The target is a bacterial chorismate mutase.

Target sequence: MGGVMLRGIRGATTAEQNTAREIILATRELLELLVRENEIDPEDIASVIFTATPDLNAEFPALAAREMGWKHVPLLCAVEMSVPGRPGKCIRVLLHVNTGKSQKELKHVYLKGAACLREDLLPE

Starting nanobody, numbered sequentially rather than by an antibody scheme: QLQLVESGGGLVQAGGSLRLSCTASGSTSQSGWFRQGPGKEREFVAYIYYSLGLTYYADSVKGRFTISRDNAKNTLYLQMNSLKSEDTAVYYCAALDGDPPDTFVWGKGTRVTVSS

Predicted starting complex, target first:
Amino acid sequence: MGGVMLRGIRGATTAEQNTAREIILATRELLELLVRENEIDPEDIASVIFTATPDLNAEFPALAAREMGWKHVPLLCAVEMSVPGRPGKCIRVLLHVNTGKSQKELKHVYLKGAACLREDLLPE
Amino acid sequence: QLQLVESGGGLVQAGGSLRLSCTASGSTSQSGWFRQGPGKEREFVAYIYYSLGLTYYADSVKGRFTISRDNAKNTLYLQMNSLKSEDTAVYYCAALDGDPPDTFVWGKGTRVTVSS
Repeated sequence: MGGVMLRGIRGATTAEQNTAREIILATRELLELLVRENEIDPEDIASVIFTATPDLNAEFPALAAREMGWKHVPLLCAVEMSVPGRPGKCIRVLLHVNTGKSQKELKHVYLKGAACLREDLLPE
Repeated sequence: QLQLVESGGGLVQAGGSLRLSCTASGSTSQSGWFRQGPGKEREFVAYIYYSLGLTYYADSVKGRFTISRDNAKNTLYLQMNSLKSEDTAVYYCAALDGDPPDTFVWGKGTRVTVSS
């Protein structure tokens, strides 16, 4: 019985400014935590999908993964949907990994202002 | 379902201090403080990622506010020092609930008013 299955792990963070440096640093921080918290070997990563809201267009978030040495991991960057009323300057990640962990054991990571992106604000 | 209750808000003079508390009905892995000033959008204040002890602060509060937690009491704290009038806001606690997974839960907020 193989205990290894393909699982998805989500993460999100925000960048203060639309600069290549800020986008790469915020993305690297998020990826490092996702890997560390879930005990991921990059060789087991099947793919990573990045989105950024349109106000973060100075650099591809995926460059952070390349700089971390993820040479063989398939990476895709996309523009996040511009839903009115939703916060901007957000970078989101969907990471697919072969792992023995169950879906409940996986740890999703939401940093800084990204918590606002997950839930509606409290109603009046 | 995870529930969060903030307390500790009130009226304070500029330069003063307050300590906010947020008690959770169960354990959490990530939590933080957010605030909403009059006519403004909710903004990030401070955040803690428990397992690694990582803390984050908005630039506007860095050096003045300290986030901490007491795991035994499931309580998150925000120590606010050197308060300024621009810190006036409703302060909200938010925490990541593992059941259902990937869901943030928000408290109802506690009001902080800083007078000059």

All structures and binding effects described here are predicted by computation, and none has been measured.

The first mutant, L52Y+L96Y, is predicted to bind better than the starting nanobody. Binder L52 lies against the target's helical residues L33 and R36; tyrosine keeps these contacts and adds a hydrogen bond to E37. At binder position 96, leucine touches target Y110, whereas tyrosine also reaches H108. Meanwhile, binder D102 loses contact with target H108, and binder F104 with target R118. The longer reach of tyrosine plausibly helps, but this comparison cannot divide the credit between the mutations. The double mutant becomes the parent, the design on which further mutations are made.

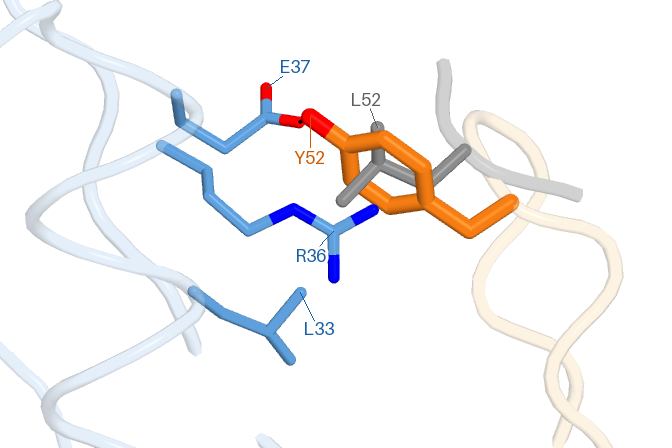
L52Y beside target L33, R36 and E37, with the old side chain in gray, the new one in orange and target residues in blue. These views use one predicted model apiece and draw its polar contacts as dashes; the discussion ignores those that don't recur across predictions.

Y52T ranks far lower than the parent. Binder Y52 spans target L33, R36 and E37, but with threonine the nanobody cannot be placed reliably on the target. Although threonine also carries a hydroxyl, its short, branched side chain probably cannot both cover the helix and reach E37. The parent keeps Y52.

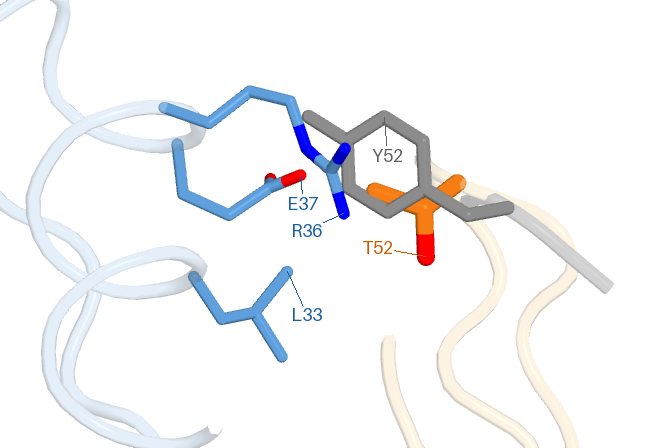
Y52T with target residues L33, R36 and E37.

With P101V, predicted binding is greatly reduced. Binder P101 only grazes target H108, so its contacts do little to explain why the mutant has no dependable modelled complex. Proline restricts the backbone, and it may hold this binder loop in a shape that its neighbors need. P101 is retained.

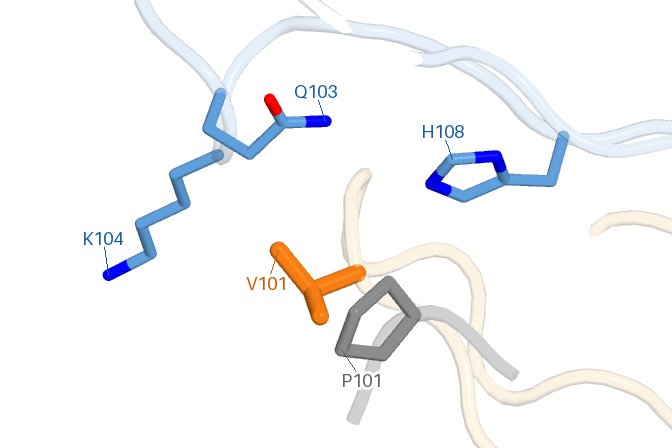
P101V laid onto the parent's pose, near target Q103, K104 and H108.

The Y96Q mutant is expected to be a much weaker binder. In the parent, Y96 rests against target H108 and Y110; with glutamine, no convincing binding arrangement emerges. Glutamine can form hydrogen bonds, but it lacks the broad, rigid face that presumably suits these target rings. The mutation is discarded.

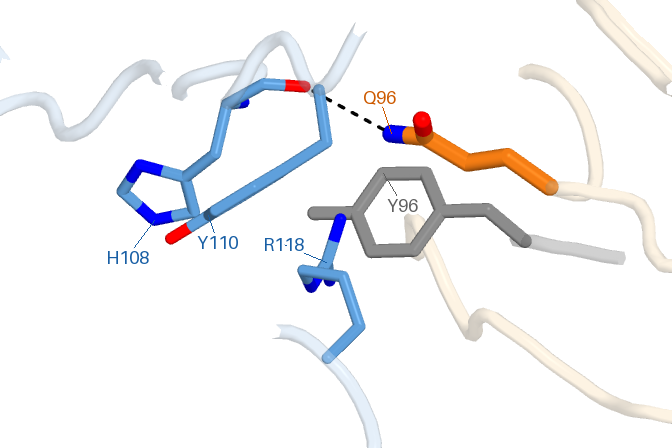
Y96Q with target residues H108, Y110 and R118.

L54F is predicted to bind far worse. Binder L54 makes a hydrophobic contact with target L33, whereas the mutant's position on the target is uncertain. Because phenylalanine is also hydrophobic, the likely difficulty is size or shape: a rigid ring may not fit beside the helix. Leucine stays.

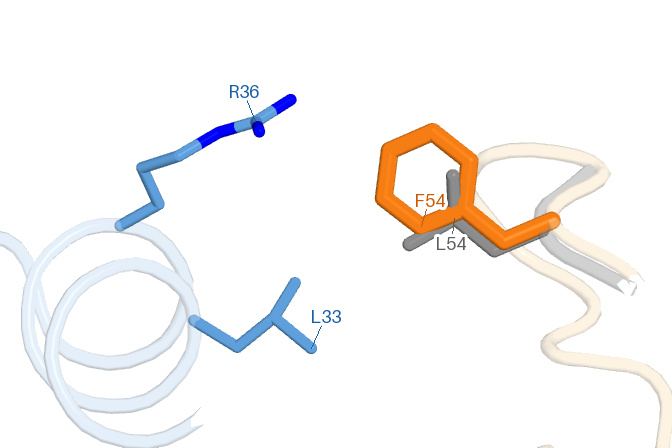
L54F superimposed on the parent's pose, beside target L33 and R36.

The double mutant Y47V+Y49P ranks far lower and is set aside. Binder Y47 hydrogen-bonds to the backbone of target Y110 and lies along Y110, L111 and K112. Binder Y49 hydrogen-bonds to target E37 and touches V109 and L111. The mutant gives no trustworthy structure for comparison. Both rings are removed, and proline may also distort the backbone, but the loss cannot be assigned to either mutation alone.

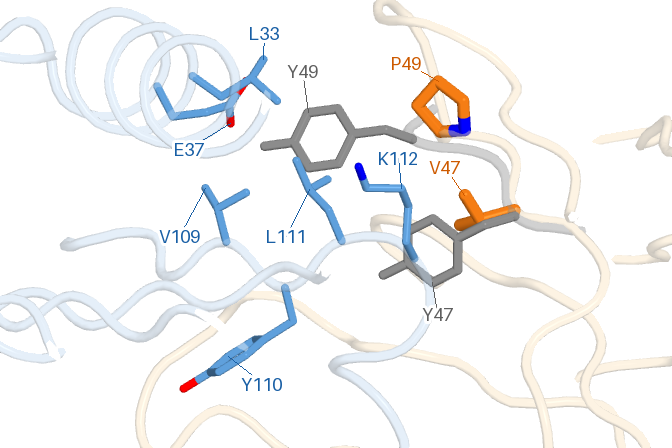
Y47V+Y49P laid onto the parent's pose, with target L33, E37, V109, Y110, L111 and K112.

Y47G leaves predicted binding essentially unchanged. Glycine maintains none of the tyrosine's contacts with target Y110, L111 and K112. The hydrogen bonds from binder Y49 to target E37 and from binder Y56 to target E29 also disappear. These losses do not explain the neutral outcome, which shows that a residue with extensive modelled contacts can still be dispensable. As there is no gain, the parent keeps Y47.

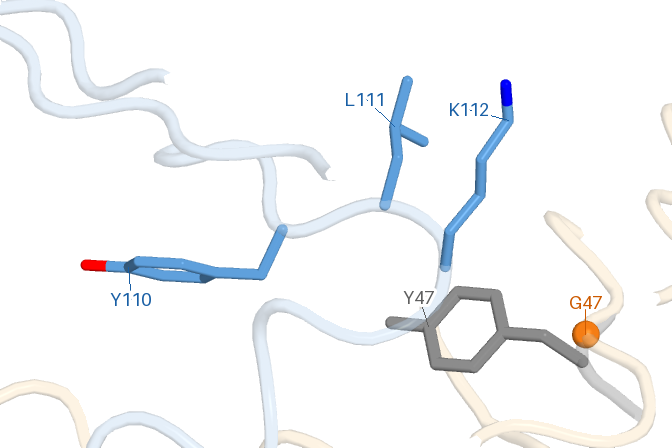
Y47G with target residues Y110, L111 and K112.

Predicted binding is sharply reduced by Y56T. Binder Y56 hydrogen-bonds to target E29 and lies against L111 and K112, linking a helix to the end of a strand. No reliable complex is found with threonine, which is probably too short to bridge these parts of the target. The parent stands.

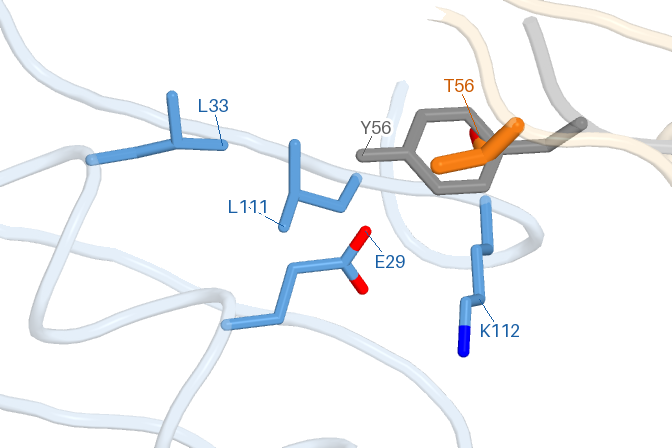
Y56T with target residues E29, L33, L111 and K112.

Y49R+Y52E is expected to be a far weaker binder. In the parent, both tyrosines hydrogen-bond to target E37 while covering nearby hydrophobic side chains. Arginine could in principle pair with target E37, and glutamate with target R36, yet the mutant has no well-defined binding mode. Flexible charged groups may be poor substitutes for rings over target L33, V109 and L111. Their separate effects are unknown, and neither is kept.

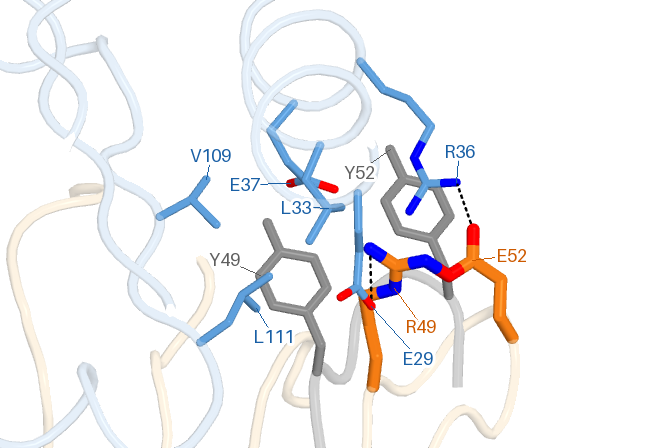
Y49R+Y52E with target residues E29, L33, R36, E37, V109 and L111.

Y47L ranks far below the parent. The tyrosine's contacts along target Y110 to K112 give way to a complex too uncertain to interpret. Loss of the ring and its hydrogen bond cannot be the whole reason, because glycine is tolerated here. Branched leucine may instead fit awkwardly against the target strand or neighboring binder residues. Y47 remains.

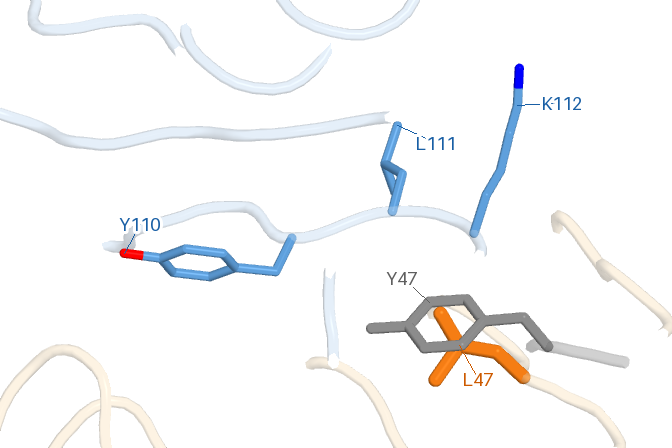
Y47L with target residues Y110, L111 and K112.

For L54I, predicted binding is about the same. Isoleucine touches target L33 just as leucine does, although binder W106 loses its contact with target L122. Taken with L54F, this suggests that position 54 accepts a medium aliphatic side chain with either branching pattern more readily than a larger ring. The parent retains leucine.

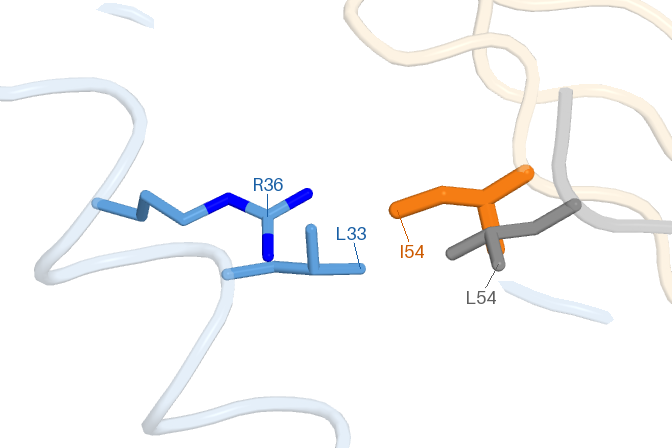
L54I with target residues L33 and R36.

T103S improves predicted binding. Binder T103 only brushes target R118 and L121, and serine makes no persistent contact with the target, so no new interaction accounts for the gain. Removing threonine's methyl group may let the binder loop settle more comfortably. This mutant becomes the parent.

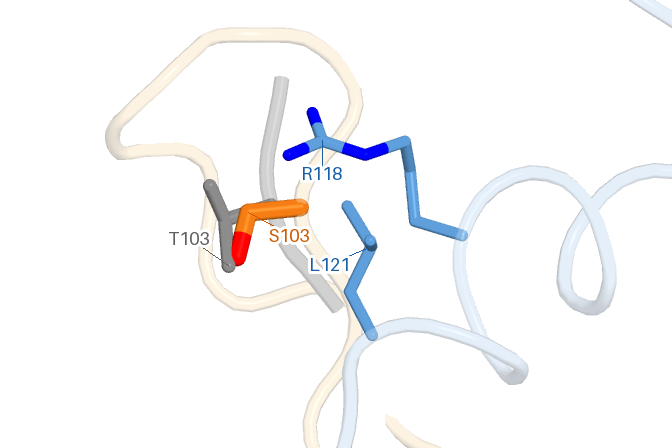
T103S with target residues R118 and L121.

The Y56R mutant is predicted to bind much worse than this parent. Binder Y56 sits against target E29, L111 and K112, while the arginine mutant cannot be positioned with confidence. A positive charge might complement E29, but it would also lie near K112, and a flexible chain may cover L111 less well than a ring. The mutation is dropped.

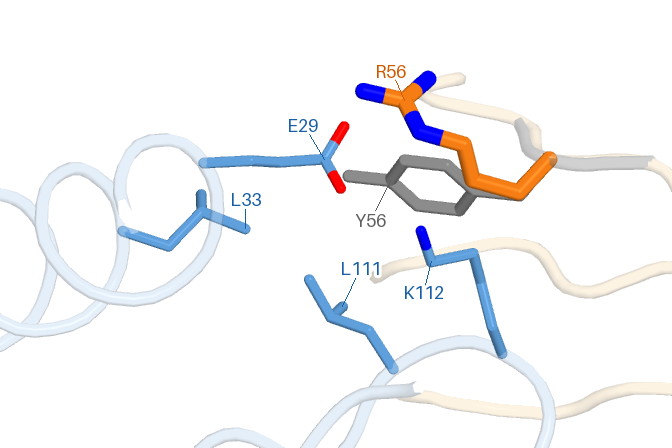
Y56R overlaid on the parent's pose, with target E29, L33, L111 and K112.

P100I ranks higher and is carried forward. Neither proline nor isoleucine at this position makes steady contact with the target, and the differences appear elsewhere. Binder Y96 gains contact with target H108, and binder D102 gains backbone and side-chain hydrogen bonds to target Y110. In exchange, D102 loses its salt bridge to target R118, and binder Y49 loses contact with target L33. Releasing the proline's backbone constraint may allow the loop to fit better around Y110.

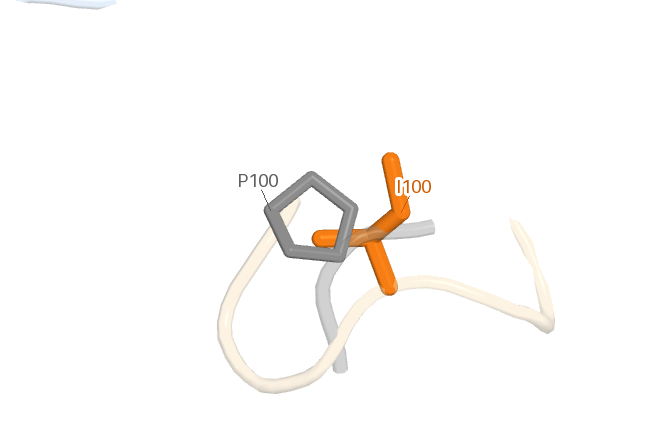
P100I, with no target residue close enough to be drawn.

With Y96F, the nanobody is expected to be a much weaker binder. Phenylalanine still meets target Y110 but touches R118 in place of H108. Binder Q30 loses its hydrogen bonds to the backbone of target H108 and Y110, and binder P101 also parts from H108. New contacts from binder Y49 to target L33 and binder F104 to target R118 do not compensate. Since only a hydroxyl is removed, that group appears to help organize the interface around H108. Y96 is kept.

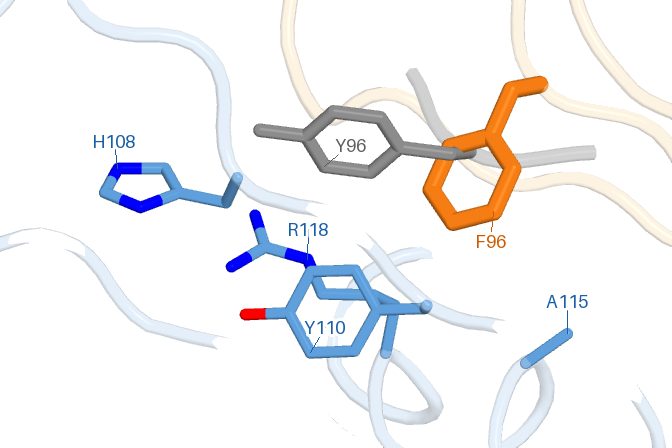
Y96F with target residues H108, Y110, A115 and R118.

Y52Q greatly reduces predicted binding. The parent's tyrosine covers target L33 and R36 and hydrogen-bonds to E37, but glutamine yields no credible bound structure. As with threonine, the ability to form a hydrogen bond seems insufficient without a substantial nonpolar surface to lay against the helix. The parent is unchanged.

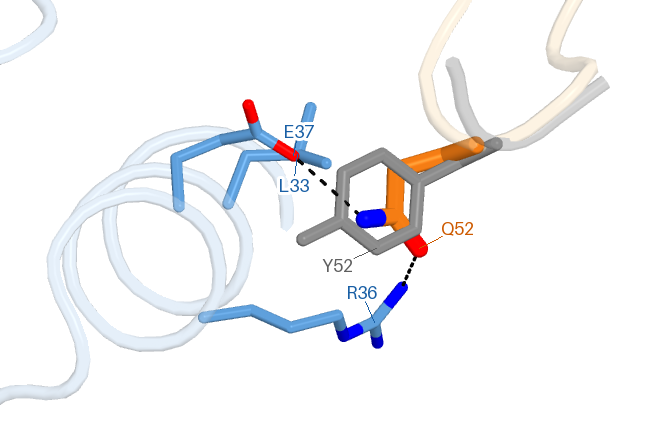
Y52Q with target residues L33, R36 and E37.

Y96L, which restores the starting residue, ranks far lower. Where tyrosine contacts target H108 and Y110, leucine merely skims H108. Binder P101 shifts from target H108 to K104, while binder D102 loses its packing against target Y110 and moves its backbone hydrogen bond to R118. This reversion isolates the value of Y96 in the current parent, although it does not reveal how much L52Y contributes. Tyrosine stays.

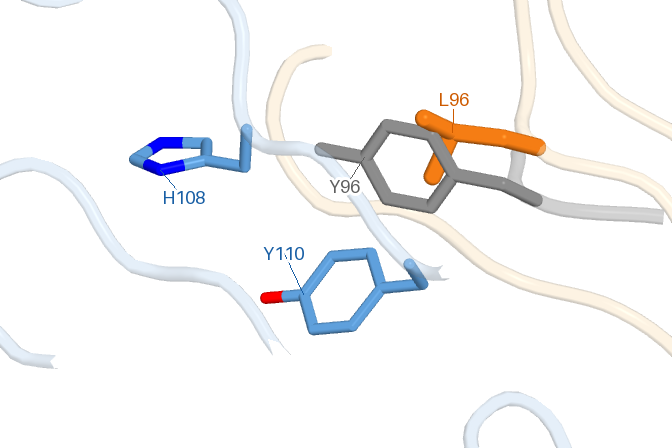
Y96L with target residues H108 and Y110.

The combination Y49L+Y52V is predicted to bind far worse. Binder L49 touches target L33 instead of E37, V109 and L111, and binder V52 makes only marginal contact with the helix. Both positions lose their hydrogen bonds to target E37, and a new one from binder S51 does not rescue the mutant. The smaller side chains probably lack the necessary reach and polar tips, though their effects cannot be separated. Neither is adopted.

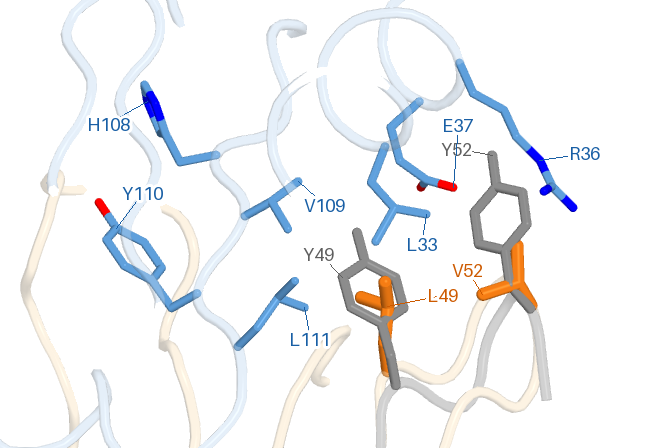
Y49L+Y52V with target residues L33, R36, E37, H108, V109, Y110 and L111.

Y56H probably reduces predicted binding, although the outcome is uncertain. Histidine preserves the hydrogen bond to target E29 and the contact with K112, but no longer reaches L111. Elsewhere, binder Y49 replaces binder L54 against target L33, and binder F104 gains contact with target A114. A smaller polar ring seems to reproduce part of the tyrosine's role, more than threonine or arginine can. The parent keeps Y56.

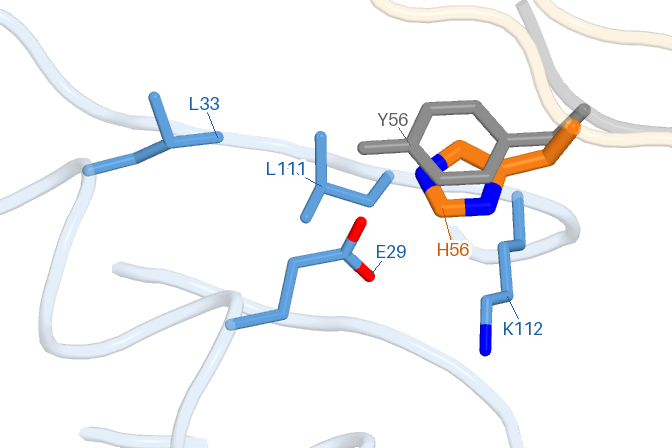
Y56H with target residues E29, L33, L111 and K112.

The best design is therefore L52Y+L96Y+P100I+T103S. It is predicted to bind far better than the starting nanobody, and its interface is modelled with moderate confidence.

Final sequence: QLQLVESGGGLVQAGGSLRLSCTASGSTSQSGWFRQGPGKEREFVAYIYYSYGLTYYADSVKGRFTISRDNAKNTLYLQMNSLKSEDTAVYYCAAYDGDIPDSFVWGKGTRVTVSS

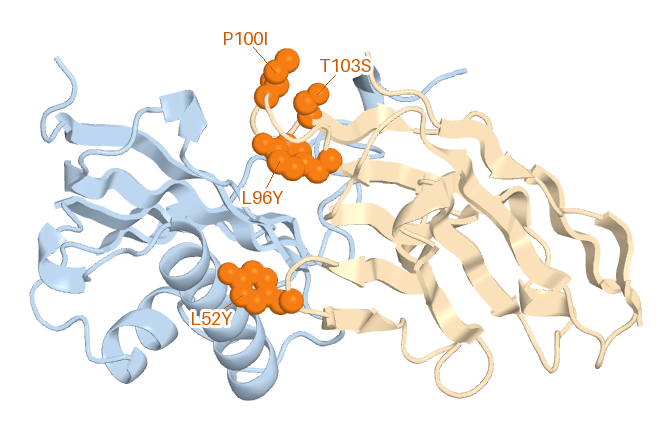
The final complex, with the target in pale blue, the binder in pale orange and the side chains introduced by L52Y+L96Y+P100I+T103S as orange spheres.

Against this target, the predictions favor rings that carry a polar tip. Binder Y52 covers target L33 and R36 while hydrogen-bonding to E37, and binder Y56 links target E29 to L111 and K112. Binder Y96 meets target H108 and Y110, where even phenylalanine is a poor substitute. Binder Y49 also bonds to target E37, but its importance is less certain because it is mutated only in pairs. Shorter or charged replacements at these positions are disfavored. Position 54 suits leucine or isoleucine against target L33, but not phenylalanine, while position 47 accepts tyrosine or glycine, but not leucine.

In the binder loop facing target Y110, the predictions favor I100, P101 and S103, probably for their influence on loop shape. Within that loop, binder D102 hydrogen-bonds to target Y110 and forms a salt bridge with target R10. Binder Q30 bonds to the target backbone, and binder F34, R42, F44, F104 and W106 cover the target loop around G113, A115 and C116, although these roles, like that of D102, are untested by mutation. Overall, the predictions favor keeping the tyrosines that face the target's helix and strand, preserving P101, and seeking further gains at loop positions that have little direct contact with the target.